Substitutions in an antibody Fv against a bacterial nucleotidyltransferase family protein

The target is a nucleotidyltransferase family protein from bacteria.

Target sequence: MPPRQLEIPRHELEAFCRRWGIARLALFGSVLRDDFRADSDVDVLVEFLPDVHVTLFDMAEMQEELGCLFGRPVDLRTPGDLSRYFRQSVMEQAQVQYVA

Starting Fv, numbered sequentially along each chain: VH: EVQLLESGGGLVQPGGSLRLSCGASGFTSSRYLDSWVRQAPQKGLEWVSGISDTGGTTNYADSVKGRFTISRDNSRNTVYLQMNSLRAEDTAIYYCAKHPLIIRKSDAYNAFGPWGQGTLVTVSS VL: DIVMTQSPDSLAVSLGERATINCKSSQSLQFMDPDTNYLAWYQQKPGQPPKVLISWANNRASGVPDRFSGSGSGTDFTLTINSLQAEDVAVYFCQQTLQLPLTFGQGTRLEIK

Predicted starting complex, target first:
């Protein structure tokens, strides 16, 4: 699924993911649909390598860095941040951009 | 082992300004948040401000927002705190301290360390 | 902001006996998984900066004697000092390490009875 209004700098994204110990990074939400607007946030789902633990201020820094990378505000989530009623659906429909 | 040393404290009148410096020596292989933490005799420990190791992210406690500015010069291995519009309640010992950005729980503590020895700021008329 | 509250404010304990200090947070310090709690304990002696004792609620820092232990989860945490020694006279702080602003308990003064 191509991100219609999002350019992804692949080399920089890979470096970001290695630096932060990310196992999987995926896009979800409106960026994958035709209702994505120029002012929409990019919804991003991350999973970390085993034993990697981050703080909420690490998450805020990652969100800022990804925003610079994508040229758009990013809403960064983990699977635990998703509603348990929608979590599996979101994870199944998300478009993977990086796998470790 | 990393060692930290604060400087720039002193006596200043209310409304005045000071710039604190935190010099780091030694080697660190981990990512970190550099912070200023202050301790007034009656208030305990208060985190004041932090800056990421790259300098890309800065944060402030509400008590100092708009008056204090944290910055870094990585070529000098130094973190700064510019303190403007100082008030009597800013009187404290100011410590710099490093907080690791934790990527692997088994490899790192999730706590402040090391700390400098502190520099005293007194705001008095 | 996450408010950290310690109890008691001070205590006196005989040499060789157990000291117990409690810390409560205004919200859960769990994140990533249920076994991970973002809480640290510090010891501060007069004229010195704080020194880390415990991180991750129960993980003893390098060089800290095994008479120090941390326990608890969620919002309720405990620092225990078994077989108190004279050099343990200090002020002890808990701190949440989860989110900004980073916040500390008000401190607990420990003295030898």
């Amino acid at each position: 699924m191509p991100p219609r209004q999002l350019e992804i700098p692949r080399h920089e994204l890979e470096a970001f993911c290695r630096r932060w110990g990310i196992a999987r990074l995926a896009l979800f939400g409106s960026v994958l649909r035709d209702d994505f607007r120029a002012d929409s946030d990019v919804d991003v789902l991350v999973e970390f390598l085993p034993d990697v633990h981050v703080t909420l201020f690490d998450m805020a820094e990652m969100q800022e860095e990804l925003g610079c990378l994508f040229g758009r505000p990013v809403d960064l989530r983990t699977p635990g941040d998703l509603s348990r009623y929608f979590r599996q659906s979101v994870m199944e429909q998300a478009q993977v951009q990086y796998v470790a | 082992e990393v060692q930290l040393l604060e400087s720039g404290g002193g006596l200043v009148q209310p409304g005045g300004s000071l710039r604190l410096s935190c010099g780091a020596s030694g080697f660190t292989s981990s990512r970190y948040l550099d912070s200023w933490v202050r301790q007034a005799p009656q208030k305990g420990l208060e985190w004041v401000s932090g800056i990421s190791d790259t300098g890309g992210t800065t944060n402030y406690a509400d008590s100092v927002k708009g008056r204090f500015t944290i910055s870094r010069d990585n070529s000098r291995n130094t973190v700064y705190l510019q303190m403007n519009s100082l008030r009597a309640e800013d009187t404290a010992i100011y410590y710099c301290a490093k907080h690791p950005l934790i990527i692997r729980k088994s490899d790192a503590y999730n706590a402040f360390g090391p700390w400098g020895q502190g520099t005293l700021v007194t705001v008095s008329s | 902001d996450i408010v950290m509250t310690q109890s008691p404010d001070s205590l006196a304990v005989s040499l060789g006996e157990r000291a117990t200090i409690n810390c409560k947070s205004s919200q859960s310090l769990q994140f990533m998984d249920p076994d991970t709690n973002y809480l640290a304990w510090y010891q501060q002696k007069p004229g010195q900066p704080p020194k880390v004792l415990i991180s991750w609620a129960n993980n003893r820092a390098s060089g800290v004697p095994d008479r120090f232990s941390g326990s608890g989860s969620g919002t309720d945490f405990t620092l225990t000092i078994n077989s108190l020694q004279a050099e343990d006279v200090a002020v002890y702080f808990c701190q949440q390490t989860l989110q900004l602003p980073l916040t500390f308990g008000q401190g607990t003064r420990l003295e030898i009875k």

All structures and binding effects described here are computed predictions, not measurements.

Variant 1. Swapping in K to R at position H:105 is predicted to leave the Fv a weaker binder (H: and L: mark its heavy and light chains, and target residues have no prefix). H:K105 makes a backbone-to-backbone hydrogen bond with D51 and rests against H53. Arginine keeps the charge, but the variant cannot be placed reliably on the target, so the cause is unclear. The starting sequence remains the working design.

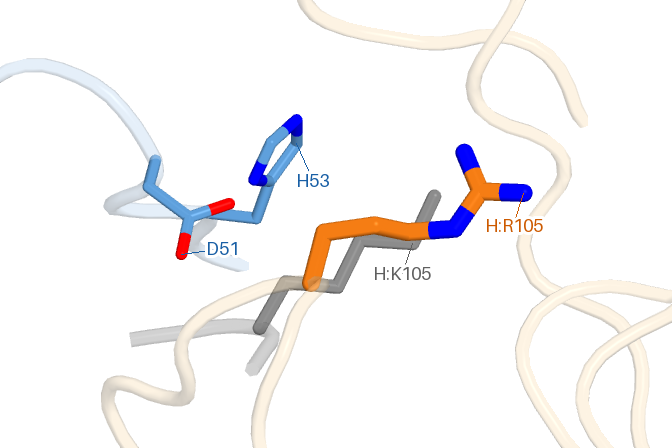
K to R at position H:105 beside D51 and H53, with the old side chain gray, the new one orange and target residues blue. Throughout, dashed lines are the polar contacts of just the one model drawn; some don't hold up in repeat predictions, and the text doesn't count them.

Variant 2. If T to V at position L:36 were made, predicted binding would probably improve. Threonine both hydrogen bonds to H53 and lies against it, while the similarly sized valine keeps only the packing, so a nonpolar neighbor may suit this ring better. Elsewhere, H:R31 gains a salt bridge with E65, H:T57 a hydrogen bond to E61 and H:H99 contact with F57, while L:M32 leaves H53. These shifts may contribute too. L:V36 enters the working design.

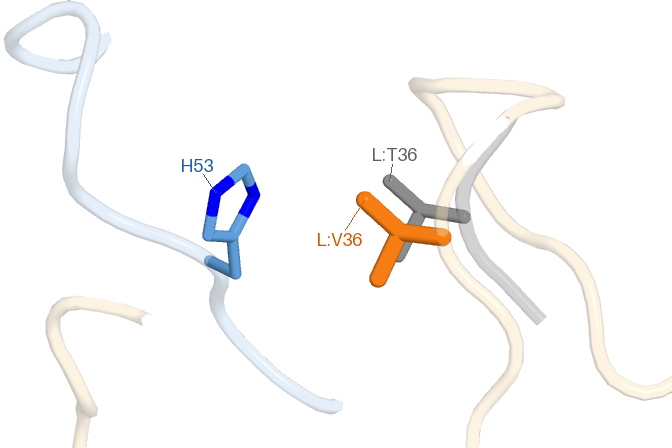
T to V at position L:36, next to target H53.

Variant 3. Applied to the working design, F to R at position L:31 with L to G at position L:98 strongly disfavors modelled binding. L:F31 covers the hydrophobic L56 and M59, and L:L98 holds L56 through packing and a backbone hydrogen bond. The variant yields no trustworthy bound structure. Putting a charge by this patch while removing a leucine side chain plausibly spoils it, but the two effects cannot be separated. Neither substitution is kept.

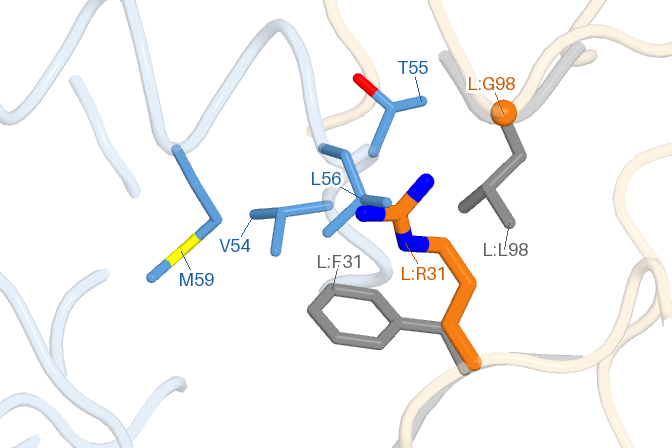
F to R at position L:31 and L to G at position L:98, laid onto the earlier design's pose near V54, T55, L56 and M59.

Variant 4. L to W at position H:33 makes predicted binding much weaker. Tryptophan touches F57 as leucine does, but H:L101 loses its own contact with F57, and the backbone hydrogen bond from H:I102 to D58 disappears. In this setting the large indole may displace the neighboring CDR-H3 loop without enough in return. The working design is unchanged.

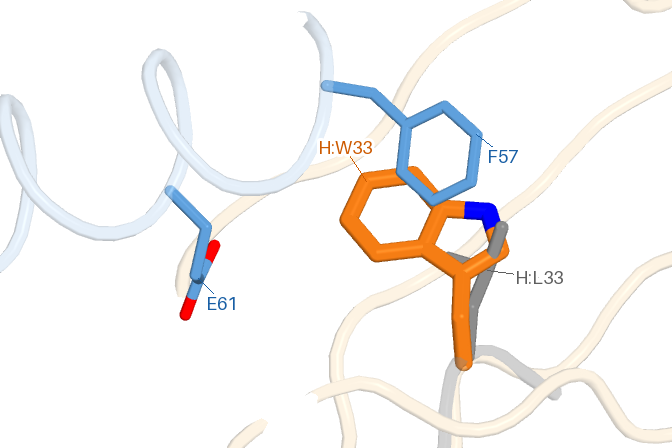
L to W at position H:33, with target F57 and E61.

Variant 5. I to F at position H:103 is expected to be detrimental to binding, relative to the working design. Both residues engage H53 through the same main-chain hydrogen bond, and the aromatic ring picks up nothing new. The contacts do not explain the loss. Isoleucine stays.

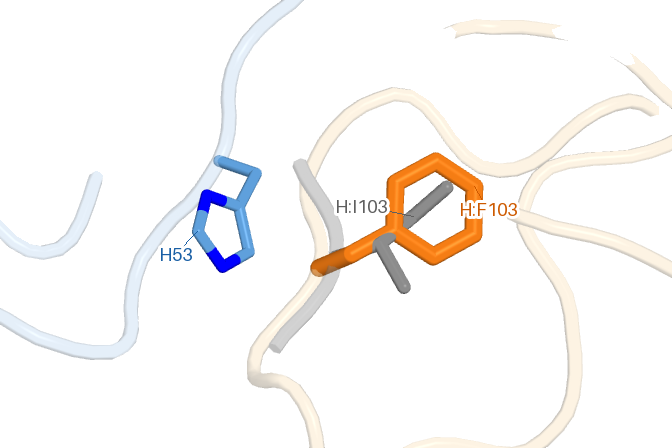
I to F at position H:103, beside target H53.

Variant 6. Swapping in S to P at position H:52 is predicted to give a weaker binder. The serine hydrogen bonds to E61, whereas proline has no donor and only grazes it. The salt bridge from H:R31 to E61 and the contact of H:H99 with F57 also go, although L:F31 gains T55. Weaker polar support for E61 is a reasonable explanation, and serine is retained.

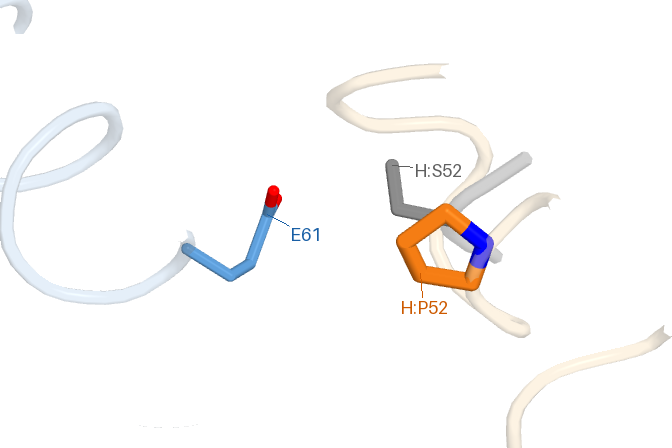
S to P at position H:52, beside target E61.

Variant 7. If M to L at position L:32 were made, binding would be expected to improve. Both side chains sit against F48 and T78, so no new partner accounts for the gain. Leucine is branched and less flexible, and may fill the same spot at a lower cost in mobility. L:L32 is carried forward.

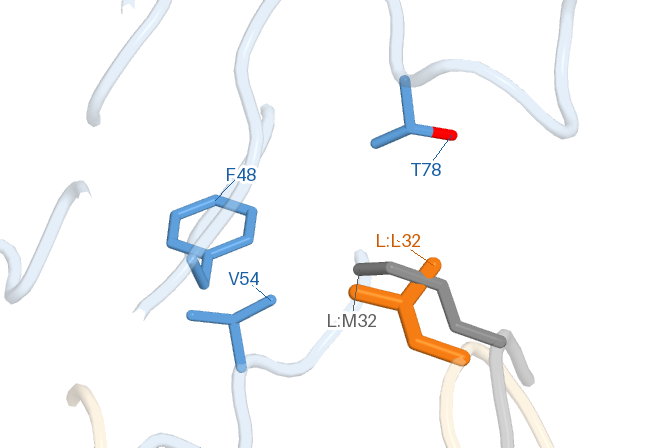
M to L at position L:32, with target F48, V54 and T78.

Variant 8. Applied to the working design, S to L at position H:52 disfavors computed binding. In the current model serine only brushes E61, and leucine presses against it. The extra contact puts hydrocarbon beside a carboxylate that prefers water or hydrogen bond donors. Together with the proline result, this suggests that a small polar residue fits best, and serine stays.

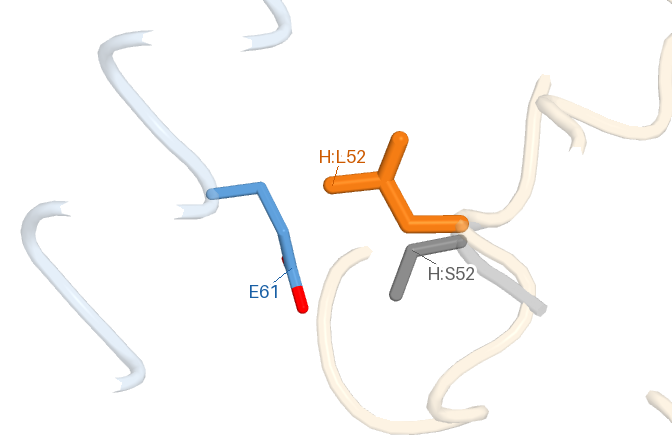
S to L at position H:52, next to target E61.

Variant 9. I to K at position H:102 makes predicted binding essentially no different. Isoleucine contacts W20 and V52 and has a backbone hydrogen bond to D58. Lysine gives these up and just reaches R19. The contacts do not show why that costs so little. With no gain, the substitution is not adopted.

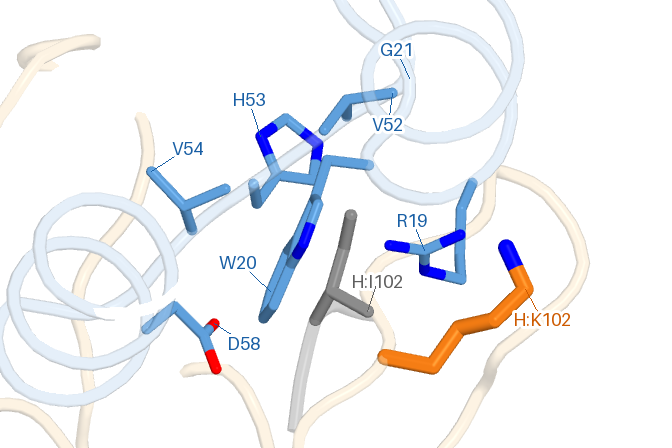
I to K at position H:102, among target residues including R19, W20, V52 and D58.

Variant 10. L to W at position H:33 with G to L at position H:56 is expected to be beneficial for binding. Glycine hardly reaches E64, while leucine lies along E64, E65 and C68 on a target helix, where glutamate methylenes and cysteine can offer nonpolar surface. H:S52 also settles against E61. Tryptophan keeps the F57 contact and brings the same CDR-H3 losses as in variant 4. Since it fares badly alone there, the leucine probably drives the gain, although it is never tried by itself. Both substitutions join the working design.

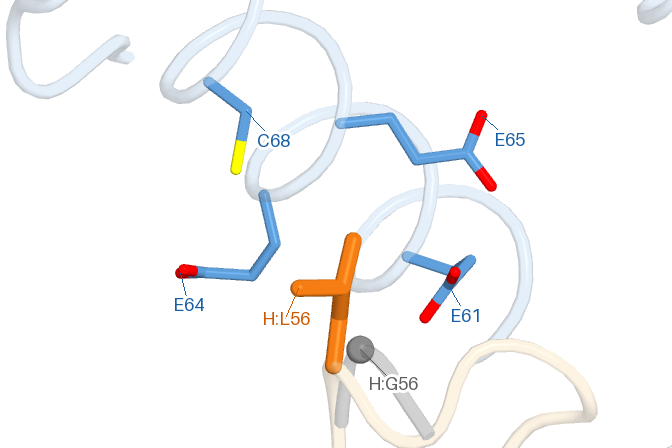
G to L at position H:56, with target E61, E64, E65 and C68.

Variant 11. Swapping in L to F at position H:56 leaves the Fv a weaker binder in the prediction. Phenylalanine retains E65 and C68 but loses E64, while H:R104 picks up a contact with D51. A flat, rigid ring may follow this helix less well than a branched aliphatic chain. Leucine is retained.

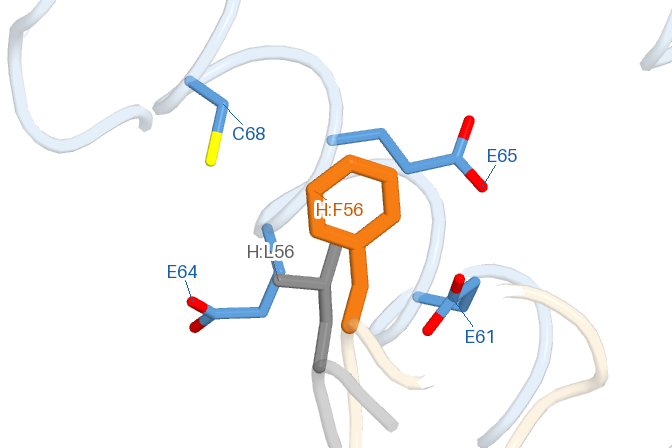
L to F at position H:56, near target E61, E64, E65 and C68.

Variant 12. If L to F at position H:101 were made, modelled binding would probably be compromised. Leucine now rests on W20, and phenylalanine touches both W20 and E61. The ring may crowd that glutamate or screen it from water, much as proposed for leucine at H:52. The working design keeps H:L101.

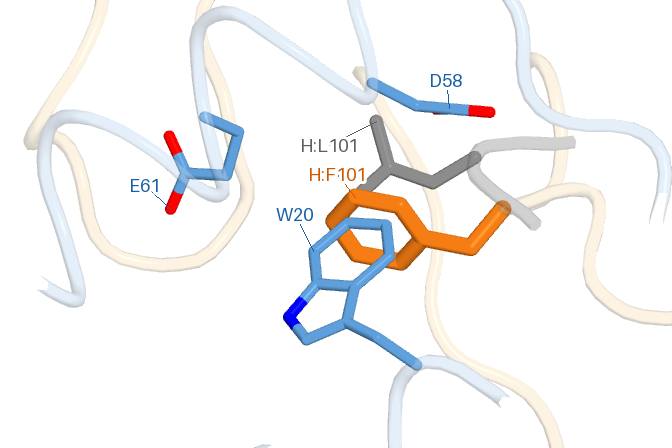
L to F at position H:101, with target W20, D58 and E61.

Variant 13. Applied to the working design, I to L at position H:102 with Y to Q at position L:38 strongly disfavors predicted binding. H:L102 keeps W20 and restores the backbone hydrogen bond to D58, while H:L101 gains F57 and H:K105 gains D51. The losses fall on the light chain. L:Y38 hydrogen bonds to the V54 backbone and covers V54 and T55, but glutamine scarcely reaches V54, and L:L98 and L:Q99 both let go of L56. That points toward the missing tyrosine, though neither substitution is isolated. Both are dropped.

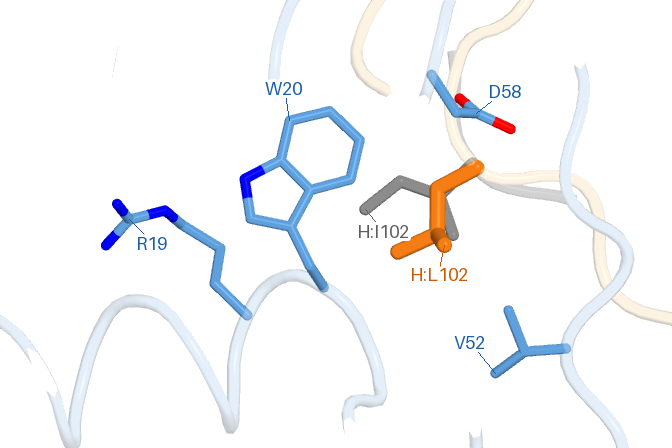
I to L at position H:102, near target R19, W20, V52 and D58.

Variant 14. I to V at position H:102 with L to Q at position L:100 makes computed binding stronger. Valine keeps W20 and recovers the backbone hydrogen bond to D58, and glutamine lies against F57 as leucine does. H:W33 also gains a hydrogen bond to D58, while H:T57 loses contact with E64. Better pairing of D58 may explain the improvement, but neither substitution can be credited alone. Both are carried forward.

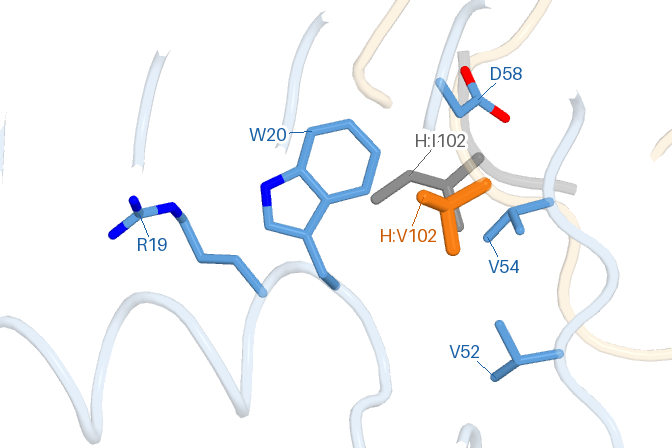
I to V at position H:102, with target R19, W20, V52, V54 and D58.

Variant 15. W to I at position H:33 with L to I at position L:98 is expected to be detrimental to binding. H:I33 still touches F57 but lacks the indole's contact with E61 and its hydrogen bond to D58. L:I98 keeps the interactions with L56 and adds a backbone hydrogen bond with F57. H:L101 returns to F57 and D58, and H:T57 to E64. Losing the indole may outweigh these gains, though the light-chain substitution could also carry a cost. Neither is kept.

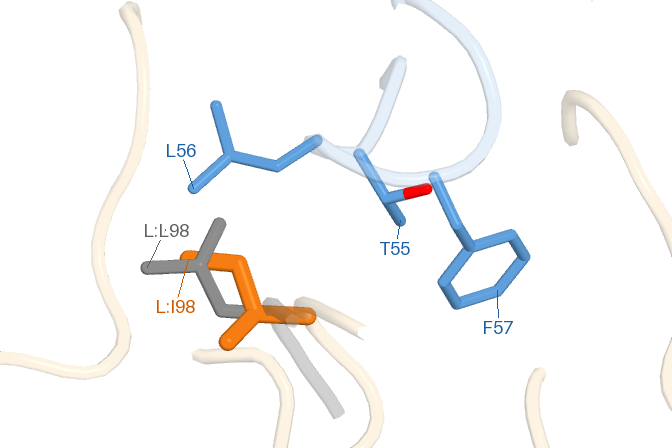
L to I at position L:98, beside target T55, L56 and F57.

Variant 16. Swapping in T to S at position L:97 is predicted to leave a weaker binder. Either residue only skims T55 and F57. Elsewhere, H:W33 loses its hydrogen bond to D58, while H:R104 gains a salt bridge with D51 and L:Y38 gains contact with H53. The effect looks indirect, perhaps because the threonine methyl helps position nearby residues. Threonine stays.

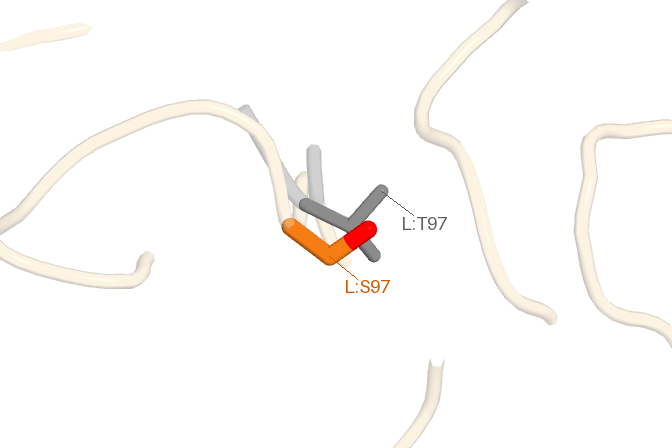
T to S at position L:97, with no target residue close enough to be drawn.

Variant 17. If W to E at position L:56 were made, predicted binding would probably suffer. Tryptophan lies against H53, and glutamate keeps contact while adding a hydrogen bond. H:L101 also gains D58, and L:F31 gains V54 and T55. As at L:36, H53 seems better served by nonpolar surface than by a polar partner, and partly burying a carboxylate may be costly. Tryptophan is retained.

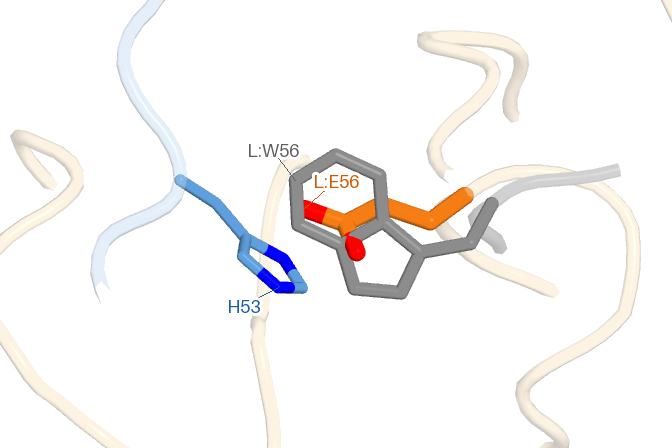
W to E at position L:56, next to target H53.

The best design overall is variant 14, which is predicted to bind far better than the starting Fv and has a confidently modelled interface. Its new residues are H:W33, H:L56, H:V102, L:L32, L:V36 and L:Q100.

Final sequence: VH: EVQLLESGGGLVQPGGSLRLSCGASGFTSSRYWDSWVRQAPQKGLEWVSGISDTGLTTNYADSVKGRFTISRDNSRNTVYLQMNSLRAEDTAIYYCAKHPLVIRKSDAYNAFGPWGQGTLVTVSS VL: DIVMTQSPDSLAVSLGERATINCKSSQSLQFLDPDVNYLAWYQQKPGQPPKVLISWANNRASGVPDRFSGSGSGTDFTLTINSLQAEDVAVYFCQQTLQQPLTFGQGTRLEIK

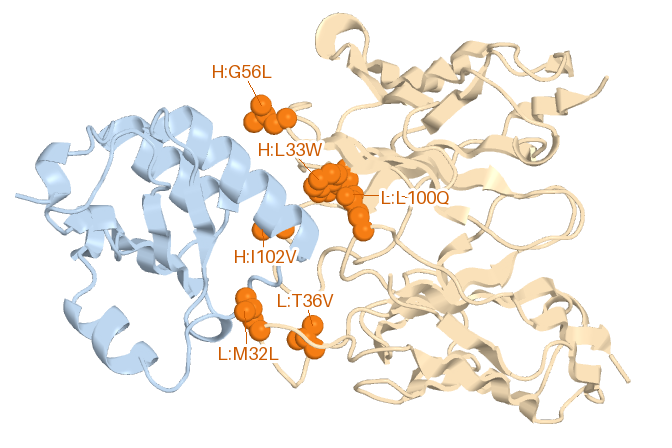
The whole final complex, with the target pale blue, the binder pale orange and side chains that differ from the start as orange spheres.

The predictions favor a binder that covers the target's stretch from H53 to M59 with mostly nonpolar surface and hydrogen bonds to its backbone. L:V36 and L:W56 flank H53, L:F31 and L:L98 cover L56, and H:W33, H:H99, L:Q100 and L:L102 surround F57. H:I103, L:Y38 and L:L98 bond to the backbone at H53, V54 and L56. Nearby, leucine is favored over methionine at L:32, against F48 and T78.

On the acidic helical face, the predictions favor polar partners for the carboxylates: H:R31 for E61 and E65, the small hydroxyl residues H:S52, H:T54 and H:T57 for E61, and H:W33 and the H:V102 backbone for D58. Aliphatic side chains suit the surrounding surface, with H:L56 along E64, E65 and C68, and H:L101 and H:V102 on W20. Tryptophan at H:33 appears in an improved design only alongside H:L56.

They disfavor phenylalanine at H:56, H:101 or H:103, proline or leucine at H:52, glutamate at L:56, and the paired substitutions that remove L:F31 or L:Y38. Even the conservative arginine at H:105 and serine at L:97 lower predicted binding. An added contact is no guarantee of a predicted gain, so check whether its chemistry suits the target residue and what it displaces nearby.